# Tuning a helical minibinder against a bacterial PIN domain-containing protein

The starting design was a 79-residue minibinder that lay against its target, a bacterial PIN domain-containing protein, using two helices and the loops on either side of them.

Target sequence: MNGIADTGFLVAFAARRDRFFPWAHALAERVEEPLLTCEPVLAEAAFHLRNSALVLRMLETGLVRVAFAIESHQSRLTALAKRYADQAPDLADLCLIRLSELHPKLPVITVDGDFRVYRRNGREAIPVIMPPGR

Starting binder sequence: RYRRRRRRALSADEINDLLFNTVVVDVFLLVRHDKDISKEDKREFFRGLREYFLSSDDPEELAQWGLRWLRERLRRRRR

Folding the sequences together gives this model.
């Protein structure tokens, strides 16, 4: 399977005390191609893990691949930021919405139920994979 | 959502967790990319890894568990 990796998945995969650590490892076993992501997600993961080397290792080994350039999508990201201003989205959230527009068959893999409020291409629901009970 | 700023030094427990997490991820990724391990053996390894990290706090014991698993796997494949 393939997908788009949010910060919460990467943190859960790499932090044994994260409540979703077993779920993240079980899902990673099923991933056969690099999960797509963006640099803001990698920065957030490195910050929360306090371990930039480990995040760089995820890139090196092919767990994730950066598949997004913010400058190429500035206009669309600005429009999304304005549309969702009341949600106070992080830059990573905006990039993930746009990644989902660019890769419509790939789910966003997240632990954050709040991500469900976002839409792509106007009113279209974004496919997500979340831990059970979320 | 995670907060972005952390100012204090890591405690001894946090350092141990950081080392443990590094070993778990490295062991996972090394086995995933090993061409000589079958998909069935990888699934068995990852199941054992999950069972181990739910019950252990020691990164050196985790690394030694991984090495013992590989040695026993090789012994079983030899006939």
């Amino acid at each position: 399977m393939n997908g788009i990796a949010d910060t919460g998945f990467l943190v859960a995969f790499a932090a044994r005390r994260d409540r979703f650590f077993p779920w993240a490892h079980a899902l990673a076993e099923r991933v056969e191609e690099p999960l797509l992501t963006c640099e803001p997600v990698l920065a957030e993961a490195a910050f929360h893990l306090r371990n930039s080397a480990l995040v760089l290792r995820m890139l090196e080994t092919g767990l994730v691949r950066v598949a997004f350039a913010i400058e190429s999508h500035q206009s669309r990201l600005t429009a999304l930021a304005k549309r969702y201003a009341d949600q106070a989205p992080d830059l990573a959230d905006l990039c993930l919405i746009r990644l989902s527009e660019l890769h419509p068959k790939l789910p966003v893999i997240t632990v954050d139920g709040d991500f469900r409020v976002y839409r792509r291409n106007g009113r279209e629901a974004i496919p997500v994979i979340m831990p059970p009970g979320r | 959502r995670y907060r972005r700023r952390r100012r204090r030094a890591l405690s001894a427990d946090e350092i141990n967790d950081l080392l443990f997490n590094t070993v778990v991820v490295d062991v996972f990724l090394l086995v995933r990319h090993d061409k000589d391990i079958s998909k069935e053996d990888k699934r068995e390894f990852f199941r054992g890894l999950r069972e181990y990290f739910l019950s252990s706090d020691d990164p050196e014991e985790l690394a030694q568990w991984g090495l013992r698993w590989l040695r026993e796997r090789l012994r079983r494949r030899r006939r």

All structures and outcomes described here were predicted by computer, and none was measured in an experiment.

The binder's first helix supplied most of the interface. Near its beginning, Asp17 formed salt bridges with target Arg16 and Arg17, and Asn21 hydrogen-bonded to the neighboring target backbone. Further along, binder Val25 and Phe28 lay against target Phe13, while binder Asp26 paired with target Arg57. From the second helix, binder Arg50 reached target Glu29, and binder Phe53 covered target Phe21, Pro22 and His25. The binder's arginine-rich N-terminal loop passed the target's own Arg50.

Each round applied mutations to the best design so far, called the baseline, and was compared with it.

## Round 1: R6L + L29V

Predicted binding was weaker with R6L + L29V, and the starting design remained the baseline. Binder Arg6, in the N-terminal loop, had made no lasting contact, whereas Leu29 in the first helix had rested on target Thr61. The mutant could not be placed reliably on the target, so its contacts are unknown. Valine is shorter than leucine and less comfortable in a helix, which makes position 29 a plausible cause, but the two mutations were not tested separately.

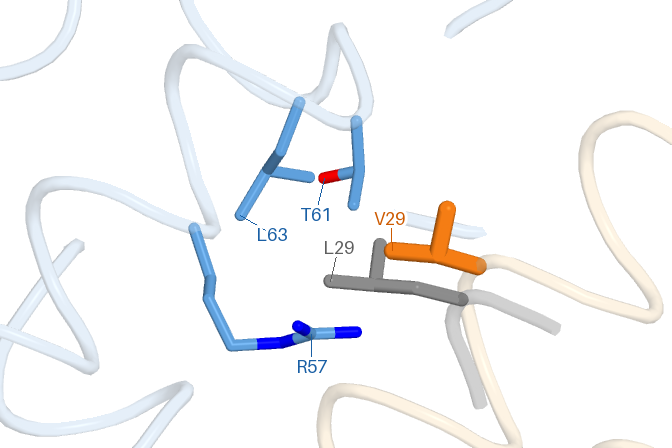
The L29V site with target Arg57, Thr61 and Leu63, showing the old side chain in gray, the new one in orange and target residues in blue. The close-ups each come from a single predicted structure, whose polar contacts are dashed; some don't hold up in repeat predictions, and the text doesn't count them.

## Round 2: R4P

R4P left the modelled interaction essentially unchanged and was not kept. Binder Arg4 had only grazed target Phe47, and the proline made no persistent contact. This part of the loop apparently contributed little, since it could lose a charge and take on a backbone constraint without consequence.

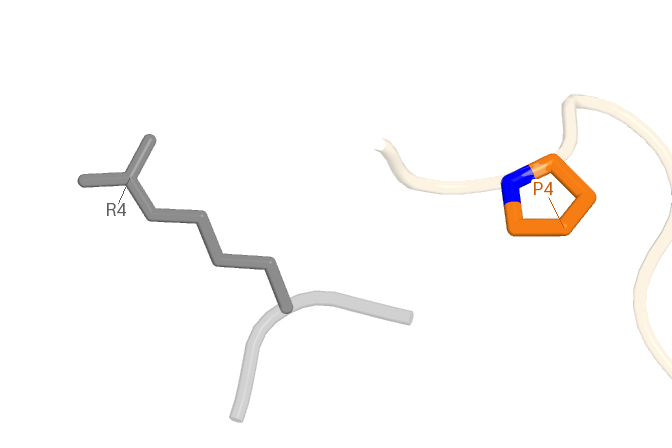
The R4P site, with the old binder superimposed on the new pose and no target residue near enough to draw.

## Round 3: V27L

V27L was predicted to improve binding and entered the baseline. Neither valine nor leucine at this first-helix position was in steady touch with the target, although binder Asp17 now also packed against target Arg16. The contacts do not really explain the gain. Leucine favors a helical backbone more than the β-branched valine does, so an indirect effect on the helix is possible.

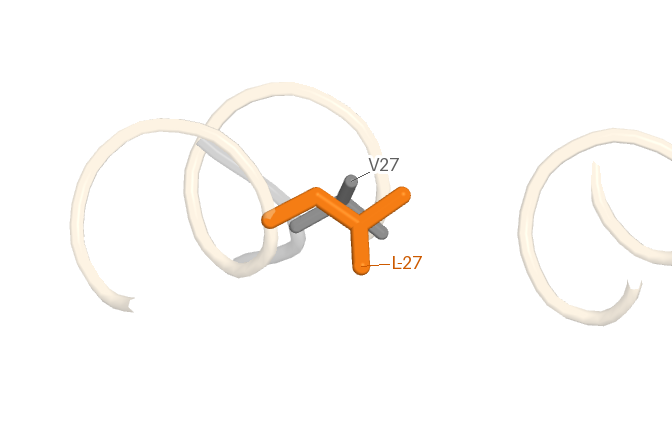
The V27L site, with no target residue close enough to appear.

## Round 4: F53A

With F53A the modelled interaction became much stronger, and the mutation was carried forward. Binder Phe53, in the second helix, had lain across target Phe21, Pro22 and His25. Alanine kept only the Phe21 contact, and its backbone hydrogen-bonded to target Arg16. Nearby, binder Arg50 settled against target His25, and binder Asp57 gained a salt bridge with target Arg17. Binder Asp17 and Asn21 stopped packing against target Arg16.

The ring may have been propping the second helix away from the surface, so that removing it let its neighbors engage. A side chain can touch a good deal of the target and still be too large for its place.

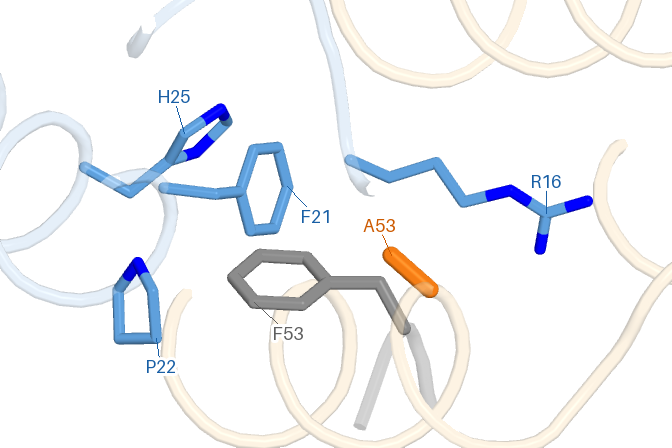
F53A beside target Arg16, Phe21, Pro22 and His25.

## Round 5: D17Q + D26Y

The calculation was indifferent to D17Q + D26Y, so the baseline stood. Both mutations removed an acid from the first helix. Binder Gln17 replaced the salt bridges to target Arg16 and Arg17 with hydrogen bonds and leaned on Arg17. Binder Tyr26 gave up the charge pair with target Arg57 but lay against both that residue and target Leu54.

Elsewhere, binder Asp13 picked up a salt bridge with target Arg17, binder Leu18 met target Asn51, and binder Arg32 bonded to the backbone of target Glu29. The new contacts may have offset the lost charges, or one mutation may have masked the other.

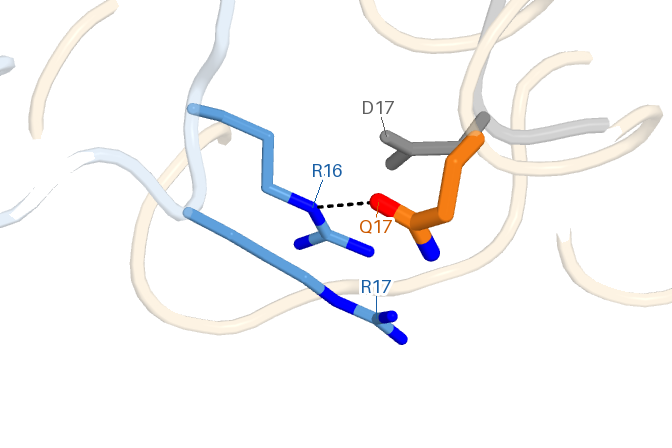
D17Q with target Arg16 and Arg17.

## Round 6: V24A + D26E

Predicted binding was stronger with V24A + D26E, and both joined V27L and F53A in the baseline. Binder Val24 had touched target Phe21, a contact the alanine did not maintain. Binder Glu26 preserved the salt bridge to target Arg57, though without the packing that aspartate had made. Binder Asp13 paired with target Arg17, and the second helix engaged target His25 more fully, through packing from Leu49 and a hydrogen bond from Arg50.

As in round 4, trimming a side chain beside target Phe21 coincided with new contacts to target His25, which suggests a closer fit. The longer reach of glutamate could also have helped, and neither mutation can be credited alone.

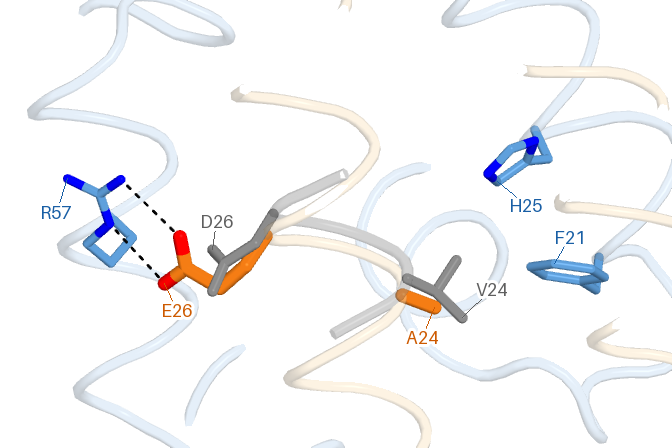
V24A + D26E with target Phe21, His25 and Arg57.

## Round 7: F20M

F20M made no appreciable difference to predicted binding and was set aside. Methionine at this first-helix position lay against target Arg16 as phenylalanine had, and binder Glu26 added packing against target Arg57. An arginine offers an aliphatic stem as well as a flat charged head, so a flexible nonpolar partner may serve as well as a ring.

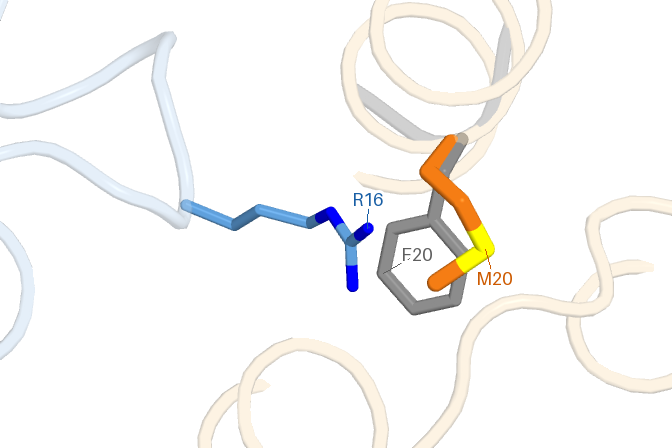
F20M next to target Arg16.

## Round 8: R32H + R50V

The modelled interaction held about level with R32H + R50V, and neither was retained. Binder His32, at the end of the first helix, kept the hydrogen bond to the backbone of target Val31 and also touched target Glu29. Binder Arg50 had hydrogen-bonded to target His25, lain against His25 and Ala26, and paired with Glu29. Valine instead made nonpolar contact with target Phe21, Pro22 and His25.

The links from binder Asp13 to target Arg17 and from binder Leu49 to target His25 also disappeared. New packing seems to have roughly balanced the losses, at least in this combination.

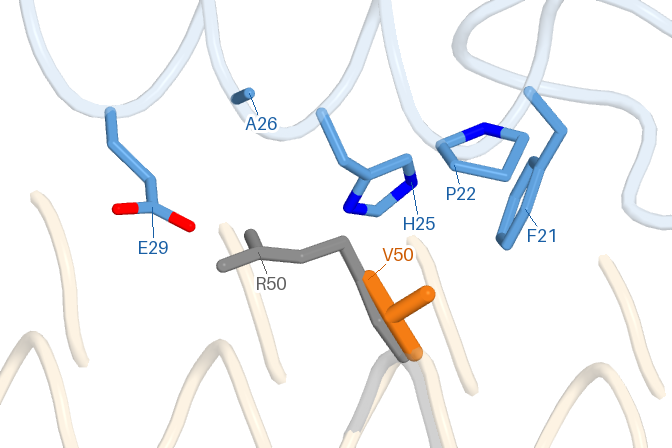
Binder R50V among target Phe21, Pro22, His25, Ala26 and Glu29.

## Round 9: D17H

D17H was predicted to impair binding and was dropped. Histidine still touched and hydrogen-bonded to target Arg17, but the aspartate's salt bridges to target Arg16 and Arg17 were gone. Binder Arg7 also lost its hold on target Phe47 and moved away from the like charge of target Arg50.

A new salt bridge from binder Glu14 to target Arg50, and a hydrogen bond from binder Arg32 to the backbone of target Ala28, did not make up the difference. A largely neutral ring is probably a poor substitute for a carboxylate between adjacent arginines.

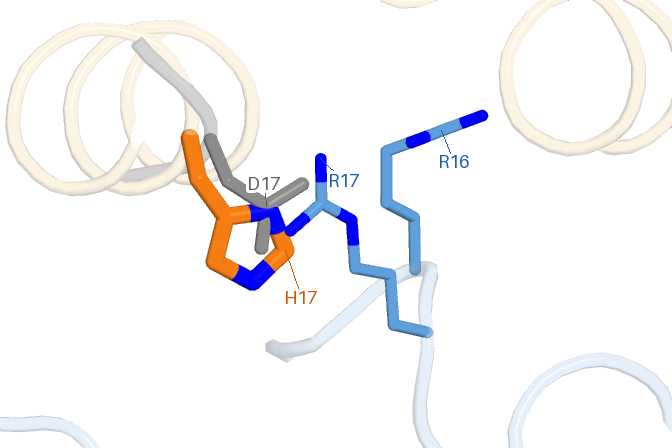
D17H alongside target Arg16 and Arg17.

## Round 10: D13A

Predicted binding was about the same after D13A, and the baseline kept its aspartate. The mutation removed the salt bridge from the start of the first helix to target Arg17, and alanine put nothing in its place. That pairing appears dispensable, perhaps because binder Asp17 and Asp57 already attended to the same arginine.

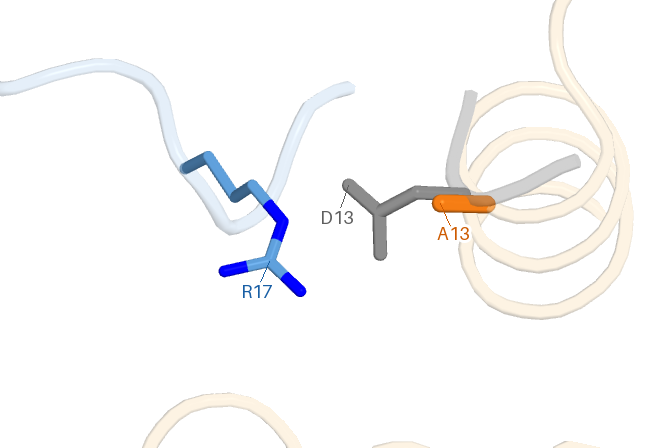
D13A with target Arg17.

## Round 11: R7Q + E26V

The calculation disfavored R7Q + E26V, and the pair went no further. In the N-terminal loop, binder Gln7 still lay against target Phe47 and Arg50. It traded a hydrogen bond with the Phe47 backbone for one with target Arg50 and removed a close approach of positive charges. Binder Val26, however, lost the salt bridge to target Arg57 and found no other partner, and the pairing of binder Asp13 with target Arg17 lapsed.

Position 26 is the likelier cause, since aspartate, glutamate and tyrosine had all reached target Arg57 in some way, but the double mutation leaves this unproven.

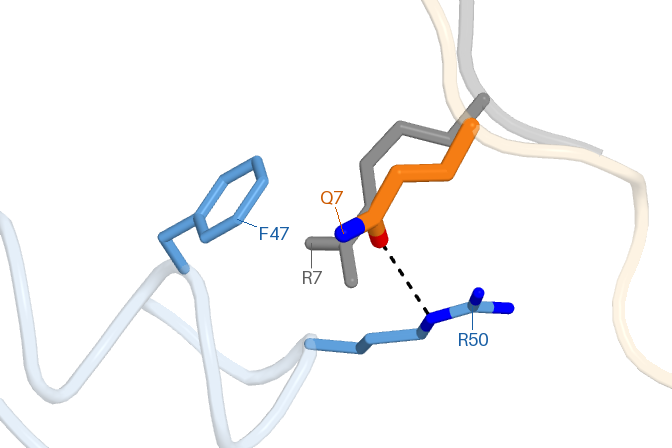
R7Q near target Phe47 and Arg50.

## Round 12: A53Q

A53Q weakened the modelled interaction, so alanine stayed. Glutamine preserved the backbone hydrogen bond to target Arg16 and the contact with target Phe21, and even added a hydrogen bond to target His25. Binder Asp13 lost its salt bridge with target Arg17, though round 10 suggests that mattered little. With both phenylalanine and glutamine faring worse than alanine, the simplest inference is that this second-helix position has little room to spare.

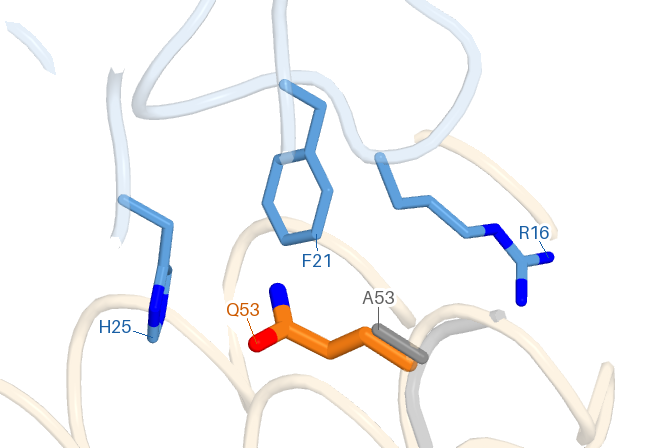
A53Q beside target Arg16, Phe21 and His25.

## Round 13: L10M

L10M was neutral in the calculation and was not adopted. Leucine and methionine both rested against target Arg50 from the loop preceding the first helix. The two are similar in size and nonpolar character, which was presumably enough for this contact.

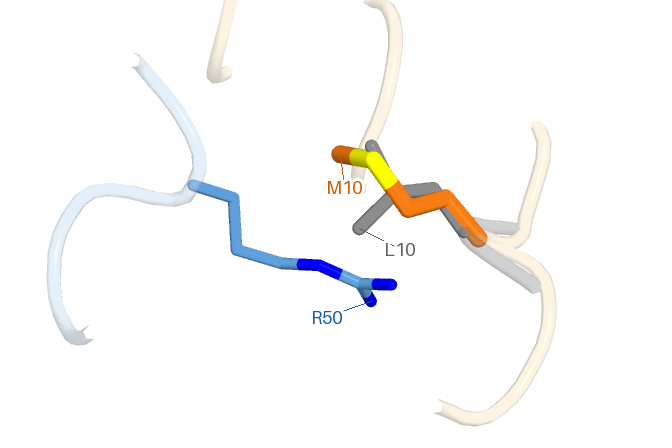
L10M next to target Arg50.

## Round 14: F20Y

With F20Y, predicted binding hardly moved, and the baseline was unchanged. Tyrosine lay against target Arg16 as phenylalanine had, with no new hydrogen bond from its hydroxyl. At the far end of the helix, binder His33 lost its bond to the backbone of target Thr61. Together with F20M, this suggests that position 20 accepts various large side chains able to lie along the arginine.

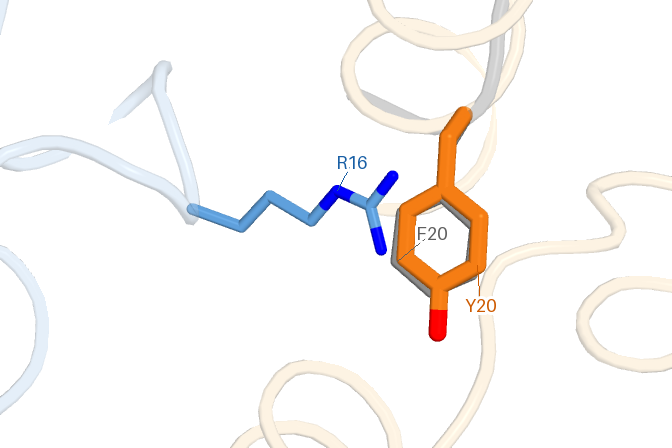
F20Y with target Arg16.

## Round 15: D17L

Predicted binding became weaker with D17L, which was discarded. Leucine packed against target Arg16 and Arg17 but could form neither of the aspartate's salt bridges, and added packing between binder Glu26 and target Arg57 did not compensate. Nonpolar contact with an arginine had sufficed at binder position 20, but it apparently could not stand in for charge pairing here.

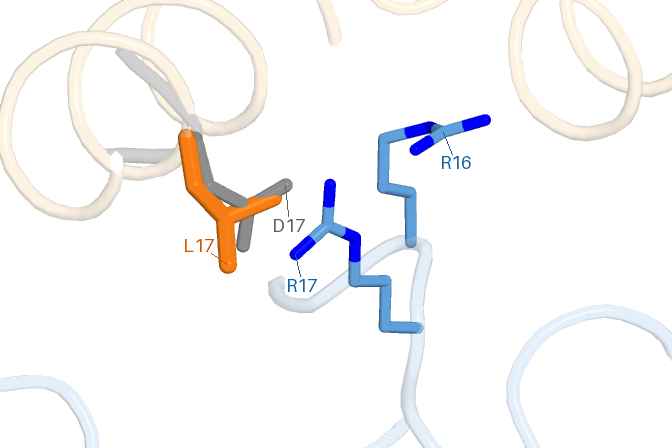
D17L beside target Arg16 and Arg17.

## Round 16: D17T

D17T was disfavored by the calculation, and Asp17 remained in the binder. Threonine offered a hydrogen bond to target Arg17 and nothing to target Arg16. The N-terminal loop loosened too: binder Arg7 lost its bond to the target Phe47 backbone and its packing against target Arg50, and the backbone of binder Arg8 let go of that same arginine.

Histidine, leucine and threonine differ widely in shape, so the missing negative charge is their most likely common fault. Glutamine may have escaped the penalty by hydrogen-bonding to both target arginines, although it was only seen together with D26Y.

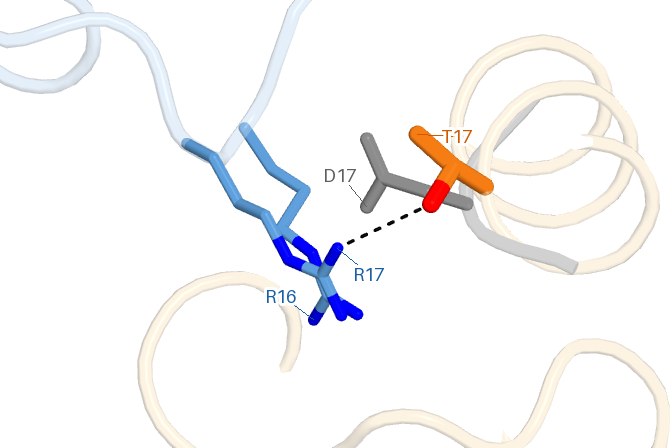
D17T near target Arg16 and Arg17.

## Round 17: F28V

F28V was predicted to impair binding severely and was rejected. From the first helix, binder Phe28 had spanned target Phe13, His25, Ala28 and Glu29, whereas valine reached only Phe13. Target His25 also lost the packing of binder Leu49 and the hydrogen bond from binder Arg50, and binder Asp13 parted from target Arg17. Binder Arg32 gained a bond to the backbone of target Ala28. The ring seems both to have filled this patch and to have helped seat the second helix beside it.

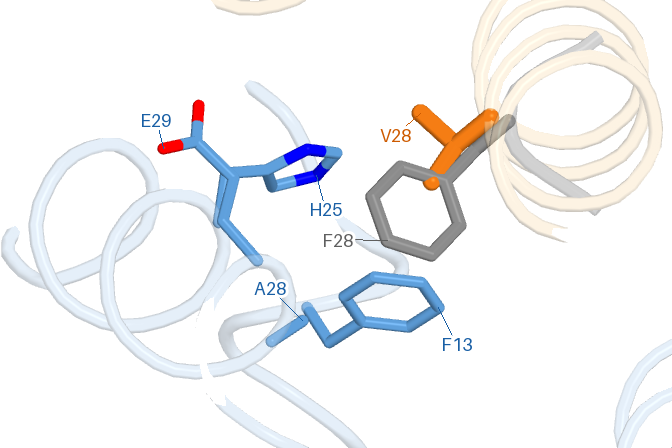
F28V with target Phe13, His25, Ala28 and Glu29.

## Round 18: F28M

The modelled interaction was far weaker with F28M, and the baseline kept phenylalanine. Despite its greater length, methionine also touched only target Phe13, and the same contacts from binder Asp13, Leu49 and Arg50 were lost. Packing of binder Glu26 against target Arg57 and a salt bridge from binder Lys39 to target Glu32 did not rescue it. The same substitution had been harmless at position 20, so this site probably depends on the breadth and rigidity of a ring as well as on hydrophobicity.

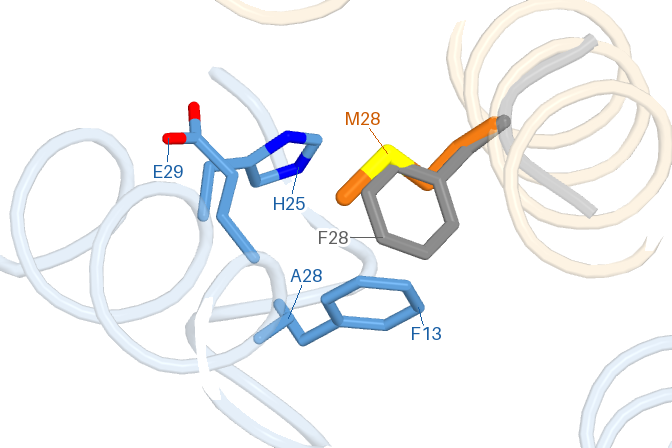
F28M among target Phe13, His25, Ala28 and Glu29.

## The resulting design: V24A + D26E + V27L + F53A

The best design was the baseline established in round 6. Its predicted binding was much stronger than that of the starting design, and its interface was modelled with confidence.

Final binder sequence: RYRRRRRRALSADEINDLLFNTVAVELFLLVRHDKDISKEDKREFFRGLREYALSSDDPEELAQWGLRWLRERLRRRRR

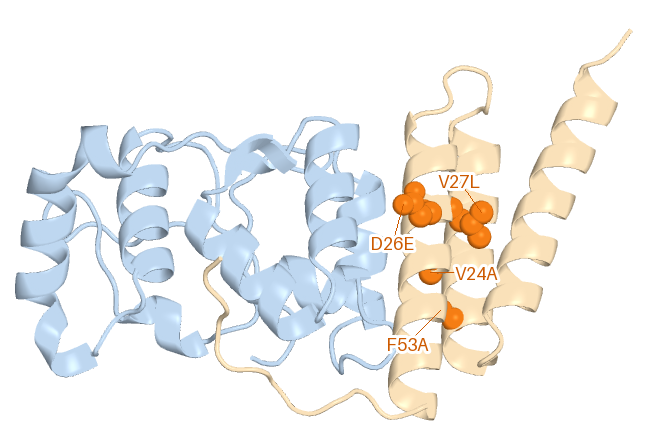
The whole final complex, with the target in pale blue, the binder in pale orange and the side chains that differ from the start as orange spheres.

## What this target wants from a binder

The predictions favor a broad aromatic side chain at binder position 28, where phenylalanine covered target Phe13, His25, Ala28 and Glu29, and a small one at position 53, where alanine faced target Phe21. They favor aspartate at binder position 17 to pair with target Arg16 and Arg17. Alanine at 24 and glutamate at 26 were favored as a pair, with the glutamate reaching target Arg57, and leucine was preferred to valine at 27 despite making no steady contact.

Binder positions 4, 10, 13 and 20 tolerated the substitutions tried, as did 32 and 50 when changed together. Other interface residues of the binder, including Asn21, Val25 and Asp57, were never varied, so their importance is untested.

The calculations argue most strongly against replacing the ring at binder position 28 with a smaller or more flexible side chain, and against bulk at 53. They also discourage histidine, leucine or threonine at 17. With less certainty, because each came with a second mutation, they warn against valine at 26 or 29.